A helical minibinder against an Erythrobacter heme oxygenase

The starting design is an 85-residue binder with three helices, set against a biliverdin-producing heme oxygenase from Erythrobacter, or possibly one domain of it. All structures and binding effects described here come from computation, not measurement.

Target: MRSASGWTSTAAYGRFLALQYAARIPVETWLRENAPSDLRPPEQSQLIARDLATLNMPRPSVSSPFTLDVLPNDNASALGAAWVLAGSSLGNRAILKDLERNGRRHWPSAFLGDPGMLAFWKQLRPHIEMPASLKTLASATGAAIAVFDHFIANTSESGDLAQTCPAALV

Starting binder: MDEPKTKQEALRELSEGFAEAAFDAIASDGDFERQRELVGLLAEVIREEFDVDDEDELLELLADFLPFVALYLIFEKAANDADDD

Predicted starting complex, target first:
């Protein structure tokens, strides 16, 4: 008997944005340092920061750094990591439609509505559709797994609860 | 090393496994209607952004993006659960 949209309040939406910010910053940093320019997606963390500012909410502290142990210095790992960030673009667009249909068009949507990431996905697509060696496939999928795991770990952090409980801040 | 598998095929296979596990975890909370609603919205976006009329092409693109809906639902739940307390 679930009839409501997924968001209960602007505070919950802001917390979602904060989780996305904390998860994306380390991955964006890794891509900035390790990916060639044509595999480096547009950074969305600044768009999230703008949305948080519009909601009068602080940016969260950033979680653990994102690291990959496999660095063959080839483009496959960068491609896999970029694929995960870029693939979120249509997911974000679907969420934006959901907000609009539930009477929340006035909520800030610089992150969810970003056309730059969708454009990057469309440019990335020919690269991912090319055949590749097993080594290249393993590198790309390994990087994608690492990004997914990093995002999931950020949803489980007790830091959000600790930061709202003054006794835990010390 | 005899197969001409693409990176997209390998990433899609990985993603489908991830999406199944994520949807199963969320489904234990009875959120099937929410999942179905978001997947429907994703299909609408794909039709609009890629101007897709062919159902087979729509399903291929949907498979590419489905894990990101699953990931979103995990983030949505985490954000809502923190509001309860």
């Amino acid at each position: 008997m679930r009839s409501a949209s997924g968001w209960t309040s602007t505070a919950a939406y802001g917390r979602f944005l904060a989780l996305q910010y904390a998860a994306r910053i380390p991955v964006e940093t890794w891509l900035r340092e390790n990916a060639p320019s044509d595999l480096r997606p547009p950074e969305q963390s600044q768009l999230i920061a703008r949305d948080l500012a519009t909601l009068n909410m602080p940016r969260p502290s950033v979680s653990s750094p994102f690291t990959l142990d496999v660095l063959p210095n080839d483009n496959a790992s960068a491609l896999g990591a970029a694929w995960v960030l870029a693939g979120s673009s249509l997911g974000n667009r679907a969420i934006l439609k959901d907000l609009e249909r539930n009477g929340r068009r006035h909520w800030p949507s610089a992150f969810l509505g970003d056309p730059g990431m969708l454009a990057f996905w469309k440019q990335l697509r020919p690269h991912i559709e090319m055949p590749a060696s097993l080594k290249t496939l393993a590198s790309a999928t390994g990087a994608a797994i690492a990004v997914f795991d990093h995002f999931i770990a950020n949803t489980s952090e007790s830091g959000d609860l600790a930061q709202t409980c003054p006794a835990a801040l010390v | 090393m005899d197969e001409p598998k693409t990176k997209q095929e390998a990433l899609r296979e990985l993603s489908e496994g991830f999406a199944e596990a994520a949807f199963d975890a969320i489904a234990s909370d009875g959120d099937f209607e929410r999942q179905r609603e978001l997947v429907g919205l994703l299909a609408e976006v794909i039709r609009e952004e890629f101007d897709v009329d062919d159902e087979d092409e729509l399903l291929e693109l949907l498979a590419d993006f489905l894990p990101f809906v699953a990931l979103y639902l995990i983030f949505e739940k985490a954000a809502n659960d923190a509001d309860d307390d």

The binder's N-terminus and first helix lie along target residues 127–145 and Trp83. Its second helix follows the target's Leu90–Arg101 stretch, forming salt bridges along the way. Its third lays aromatic side chains against the target's Trp7, Phe16, Trp83, Trp121 and Phe148. Each round alters the reference, meaning the best binder so far.

Round 1 tries L11M+Y72H+E76M. Binder Leu11 touches target Trp83 and Thr141, Tyr72 meets Phe16 and Ile95 and hydrogen-bonds to Trp7, and Glu76 rests against Gly6 and Trp7. Predicted binding is essentially unchanged. His72 hydrogen-bonds to target Asn92 instead, while Met76 reaches Phe16 and Ile95, so the contacts may simply be redistributed.

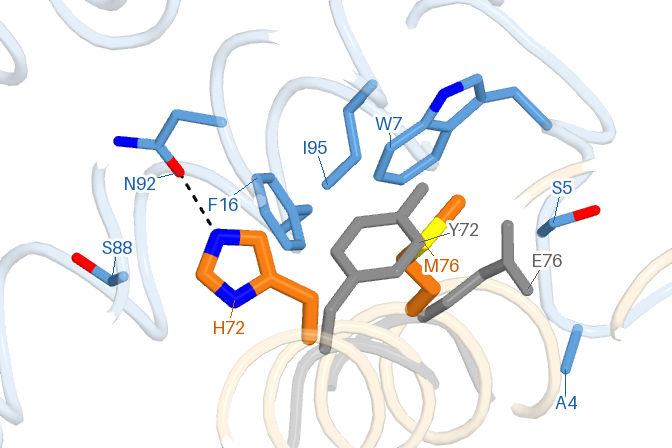
Y72H and E76M near target Trp7, Phe16, Asn92 and Ile95, with old side chains gray, new ones orange and target residues blue. These views use one predicted model apiece and draw its polar contacts as dashes; the text goes by what most predictions agree on, which may be fewer bonds.

Round 2 makes A21S, at a first-helix position with no stable target contact. No effect on binding is predicted. Serine finds no partner either, which probably explains the indifference.

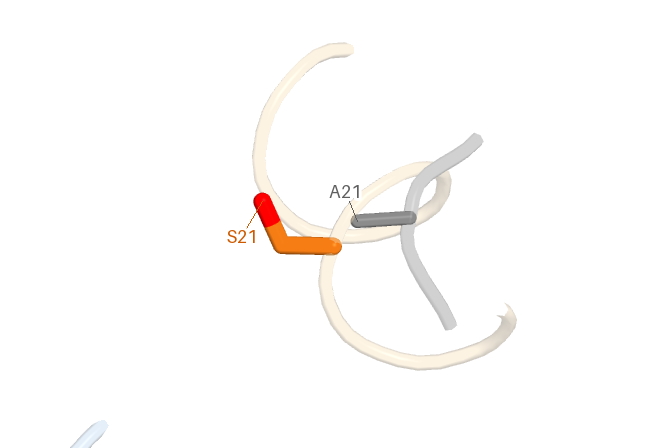
A21S, with no target residue close enough to draw.

In round 3, E48P replaces a second-helix glutamate that pairs with target Lys97. Binding is predicted to stay level. Proline loses the salt bridge and gains nothing, suggesting that this charge pair contributes little.

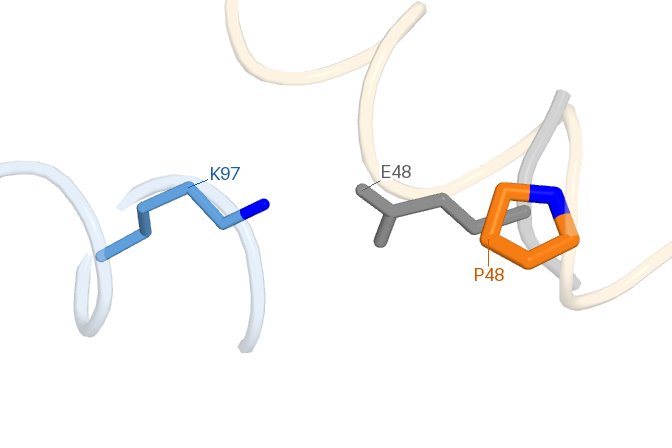
E48P beside target Lys97.

Round 4 takes L11M alone, changing the leucine against target Trp83 and Thr141. The prediction for binding hardly moves. Methionine keeps Trp83 but loses Thr141; a flexible chain of similar volume apparently offers no advantage.

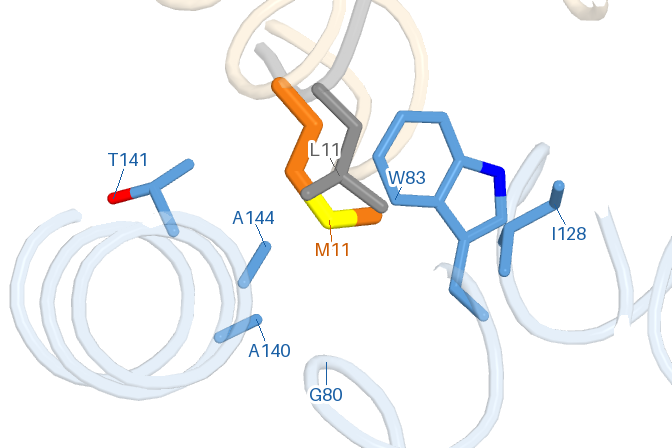
L11M among target Trp83, Ile128, Thr141 and Ala144.

Round 5 combines E33R+F65L+F68V. Binder Glu33 grazes target Arg2, Phe65 covers Gly87, Leu90 and Trp121, and Phe68 spans Trp83, Val84, Gly87, Ser88 and Phe148. The set is predicted to leave binding much as it was. Arg33 brushes target Ser3, Leu65 keeps its predecessor's partners, and Val68 retains only Gly87 and Ser88. Binder Tyr72 gains hydrogen bonds to target Ser88 and Asn92, perhaps offsetting the lost packing.

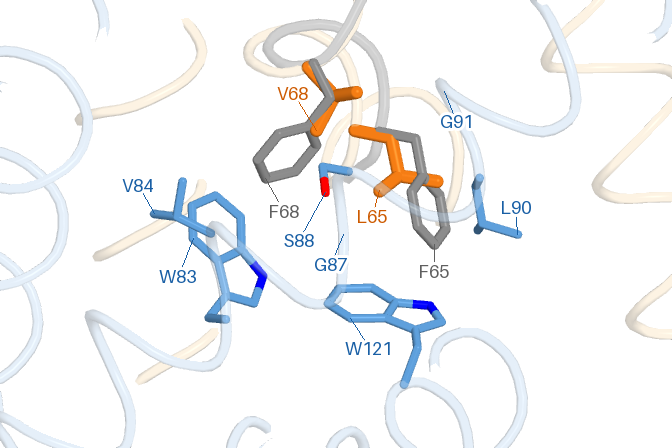
F68V and F65L near target Trp83, Gly87, Leu90 and Trp121.

Round 6 brings T6S+V45S+I74Q. Binder Thr6 lies along target Glu129–Pro131, Val45 against Leu90, Arg93, Ala94 and Lys97, and Ile74 against Thr155. Computed binding holds steady. Ser6 keeps only Glu129, while Ser45 and Gln74 merely skim the target. The contacts do not explain why these losses cost so little.

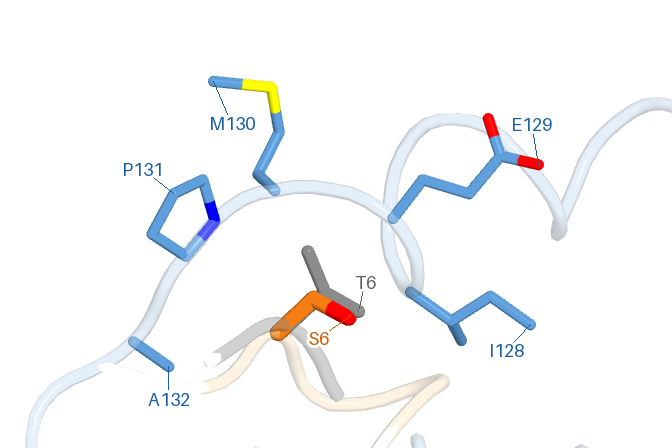
T6S beside target Glu129, Met130 and Pro131.

Round 7 tests L11I at the leucine facing target Trp83 and Thr141. This is predicted to make no appreciable difference to binding. Like methionine, isoleucine holds only Trp83, so reshaping a side chain of this size seems to achieve little.

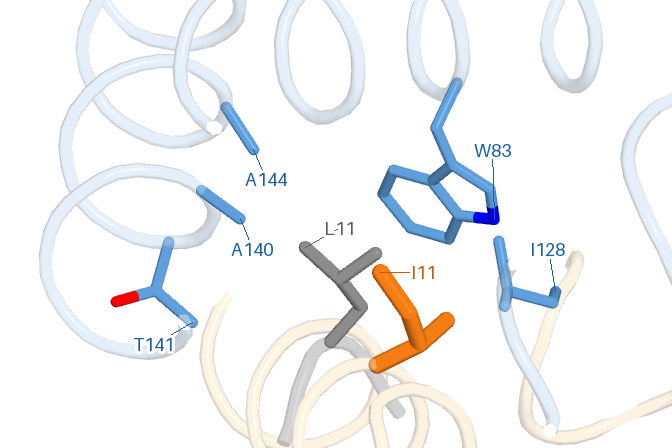
L11I near target Trp83, Ile128 and Thr141.

Round 8 introduces K7P+L41E+F65Q. Binder Lys7 nestles among target Leu79, Ile128, Ala132, Thr136 and Leu137, hydrogen-bonding to the backbone at His127 and Ile128. Leu41 touches target Ala94, Asp98 and Arg101, and Phe65 covers Gly87, Leu90 and Trp121. Binding is predicted to remain about the same. Pro7 keeps most of the packing but, lacking both an amide hydrogen and a side-chain amine, loses the hydrogen bonds. Glu41 pairs with target Arg101, and Gln65 touches only Leu90. Gains and losses could be cancelling.

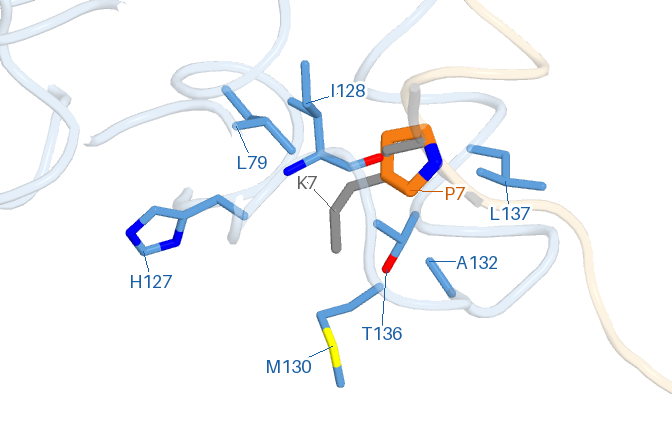
K7P among target Leu79, His127, Ile128, Ala132 and Leu137.

Round 9 isolates F65Q, removing the third-helix ring from target Gly87, Leu90 and Trp121. The substitution is predicted to strengthen binding, and it enters the reference. Gln65 contacts only target Leu90, while binder Leu42 now reaches Ala94. A slimmer, polar side chain may let the neighbouring helices settle better, though the contacts alone do not show why. By inference, K7P, L41E or both masked this benefit in round 8.

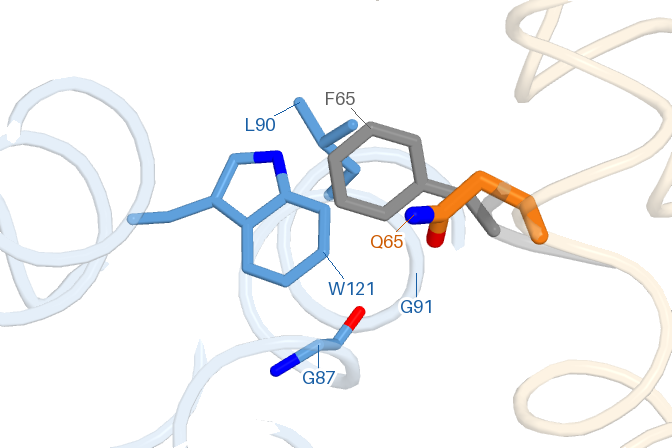
F65Q near target Gly87, Leu90, Gly91 and Trp121.

Round 10 places L71E where the binder's leucine meets target Phe148 and Phe151. Predicted binding is comparable to the reference. Glutamate keeps Phe151 and gives up Phe148. A charge tolerated beside these rings suggests that the position is partly exposed to solvent.

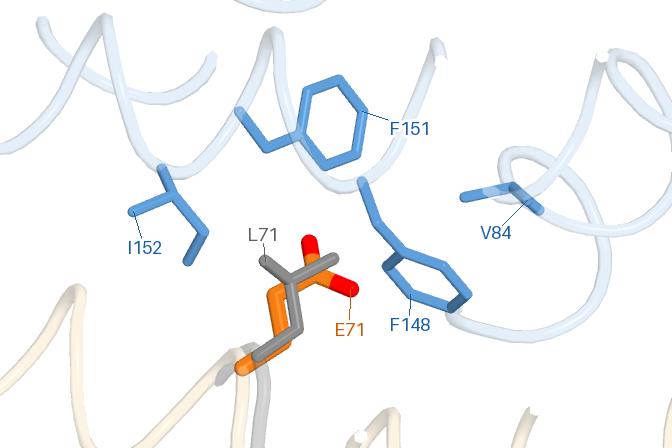
L71E beside target Phe148 and Phe151.

In round 11, E49Q neutralizes a glutamate that forms salt bridges with target Arg93 and Lys122 and touches Leu118. No real shift in binding is predicted. Glutamine hydrogen-bonds to Lys122 and contacts Leu90 and Leu118, which may compensate for the lost charge pairs.

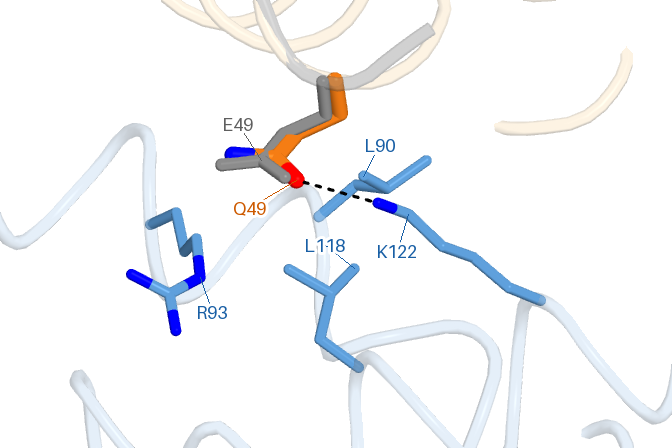
E49Q among target Leu90, Arg93, Leu118 and Lys122.

Round 12 makes L14V in the first helix, where the reference's leucine touches target Thr141. Valine is predicted to strengthen binding and is carried forward alongside Gln65. It contacts both Thr141 and Ile145, and binder Ser15 now meets target Trp83 and Phe148. The shorter side chain plausibly lets this helix sit closer.

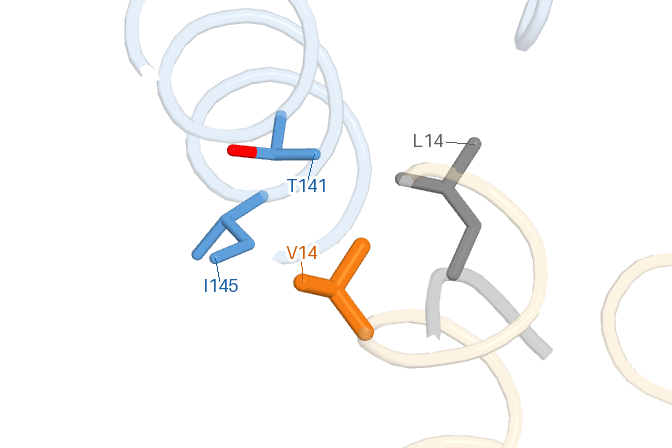
L14V beside target Thr141 and Ile145, with the old binder laid onto the new pose.

Round 13 joins Q8K+L11F+Y72Q. Binder Gln8 lies against target Ile128 and Glu129, with a backbone hydrogen bond to Ile128. Leu11 touches target Trp83 and Thr141, and Tyr72 touches Phe16 and Ile95. Together the substitutions are predicted to strengthen binding, and all three join the reference. Lys8 and Gln72 keep their predecessors' partners, whereas Phe11 extends to target Gly80, Ile128, Ala140 and Ala144. The ring may fill a hollow that leucine, methionine and isoleucine cannot, and Lys8 may suit the acidic Glu129. None was tested alone, so the gain belongs to the set.

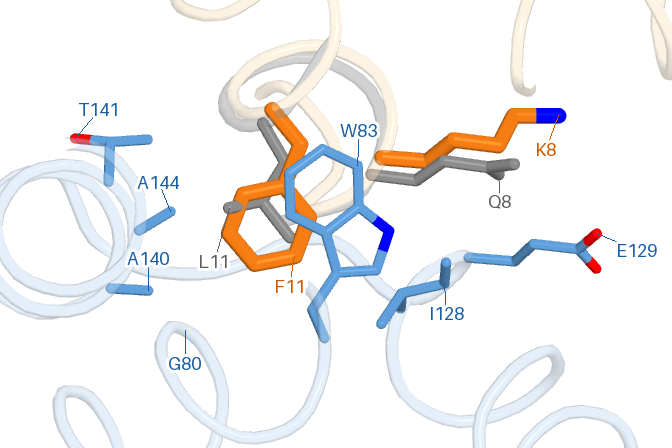
L11F and Q8K near target Trp83, Ile128, Glu129, Ala140 and Ala144.

Round 14 tries L41E+L61E+V69L. Binder Leu41 contacts target Ala94, Lys97, Asp98 and Arg101, Leu61 grazes Arg125, and Val69 has no lasting partner. Binding is predicted to be neither stronger nor weaker. Glu41 pairs with target Arg101 but sheds packing, Glu61 pairs with Arg125 but approaches the like-charged Glu129, and Leu69 just brushes Gly91. Each new salt bridge seems to come at a price.

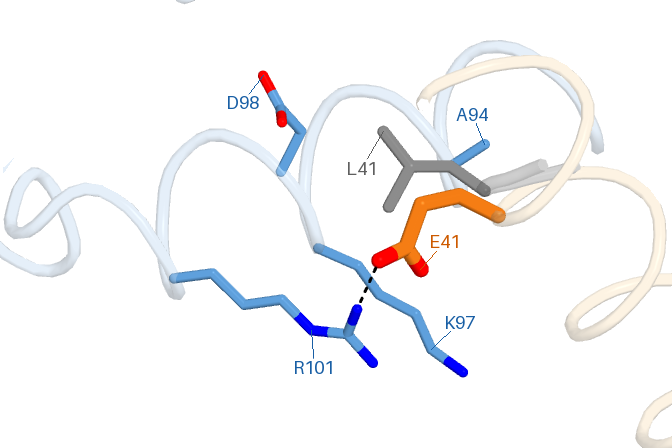
L41E near target Ala94, Lys97, Asp98 and Arg101.

Round 15 makes D84N in the binder's C-terminal tail, which has no steady hold on the target at this position. Predicted binding is unaffected. Asparagine also stays clear, so the charge here probably matters little.

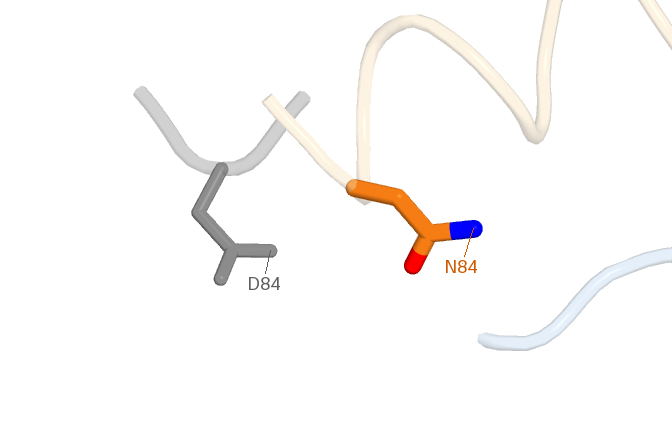
D84N, with the old binder laid onto the new pose and no target residue close enough to draw.

The best design is the round 13 reference, carrying Q8K+L11F+L14V+F65Q+Y72Q. It is predicted to bind far more strongly than the starting design, and its interface is modelled with confidence.

Final binder: MDEPKTKKEAFREVSEGFAEAAFDAIASDGDFERQRELVGLLAEVIREEFDVDDEDELLELLADQLPFVALQLIFEKAANDADDD

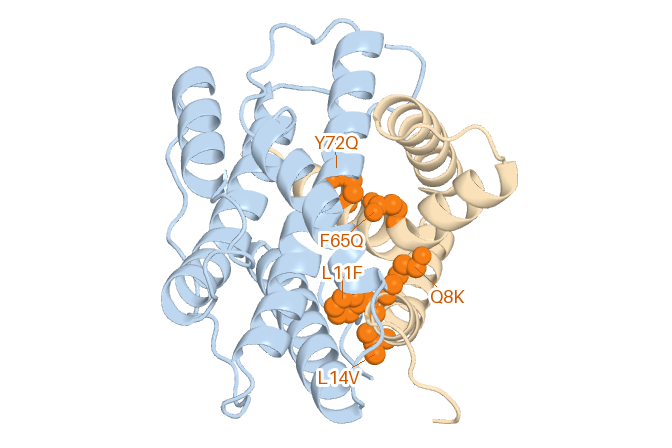
The final complex, with the target pale blue, the binder pale orange and side chains that differ from the start as orange spheres.

For this target, the predictions favor side chains sized to their sites. On the binder's first helix, that means a compact valine at 14 against target Thr141 and Ile145, and phenylalanine at 11 between Trp83, Ile128 and Ala144, the latter supported only in company with Lys8 and Gln72. On the third helix, they favor glutamine over phenylalanine at 65, beside target Leu90.

The modelled interface also rests on backbone hydrogen bonds from binder Lys5, Lys7 and Lys8 to the target's 127–132 segment, and on binder Phe18, Phe68 and Phe75 against the surface around target Phe148, Trp83 and Phe16. Phe18 and Phe75 were never varied, and Val68 was tolerated in combination, so the need for those rings is unproven. Nonpolar binder residues at 41, 42 and 45 line the target's Leu90–Arg101 stretch, with acids at 48 and 49 that each appear replaceable.

The predictions argue against extra bulk at binder positions 14 and 65, and against pairing K7P with L41E, which appears to cancel the benefit of Gln65. They show no net reward for the added salt bridges, or for substitutions at 21 and 84, away from the target.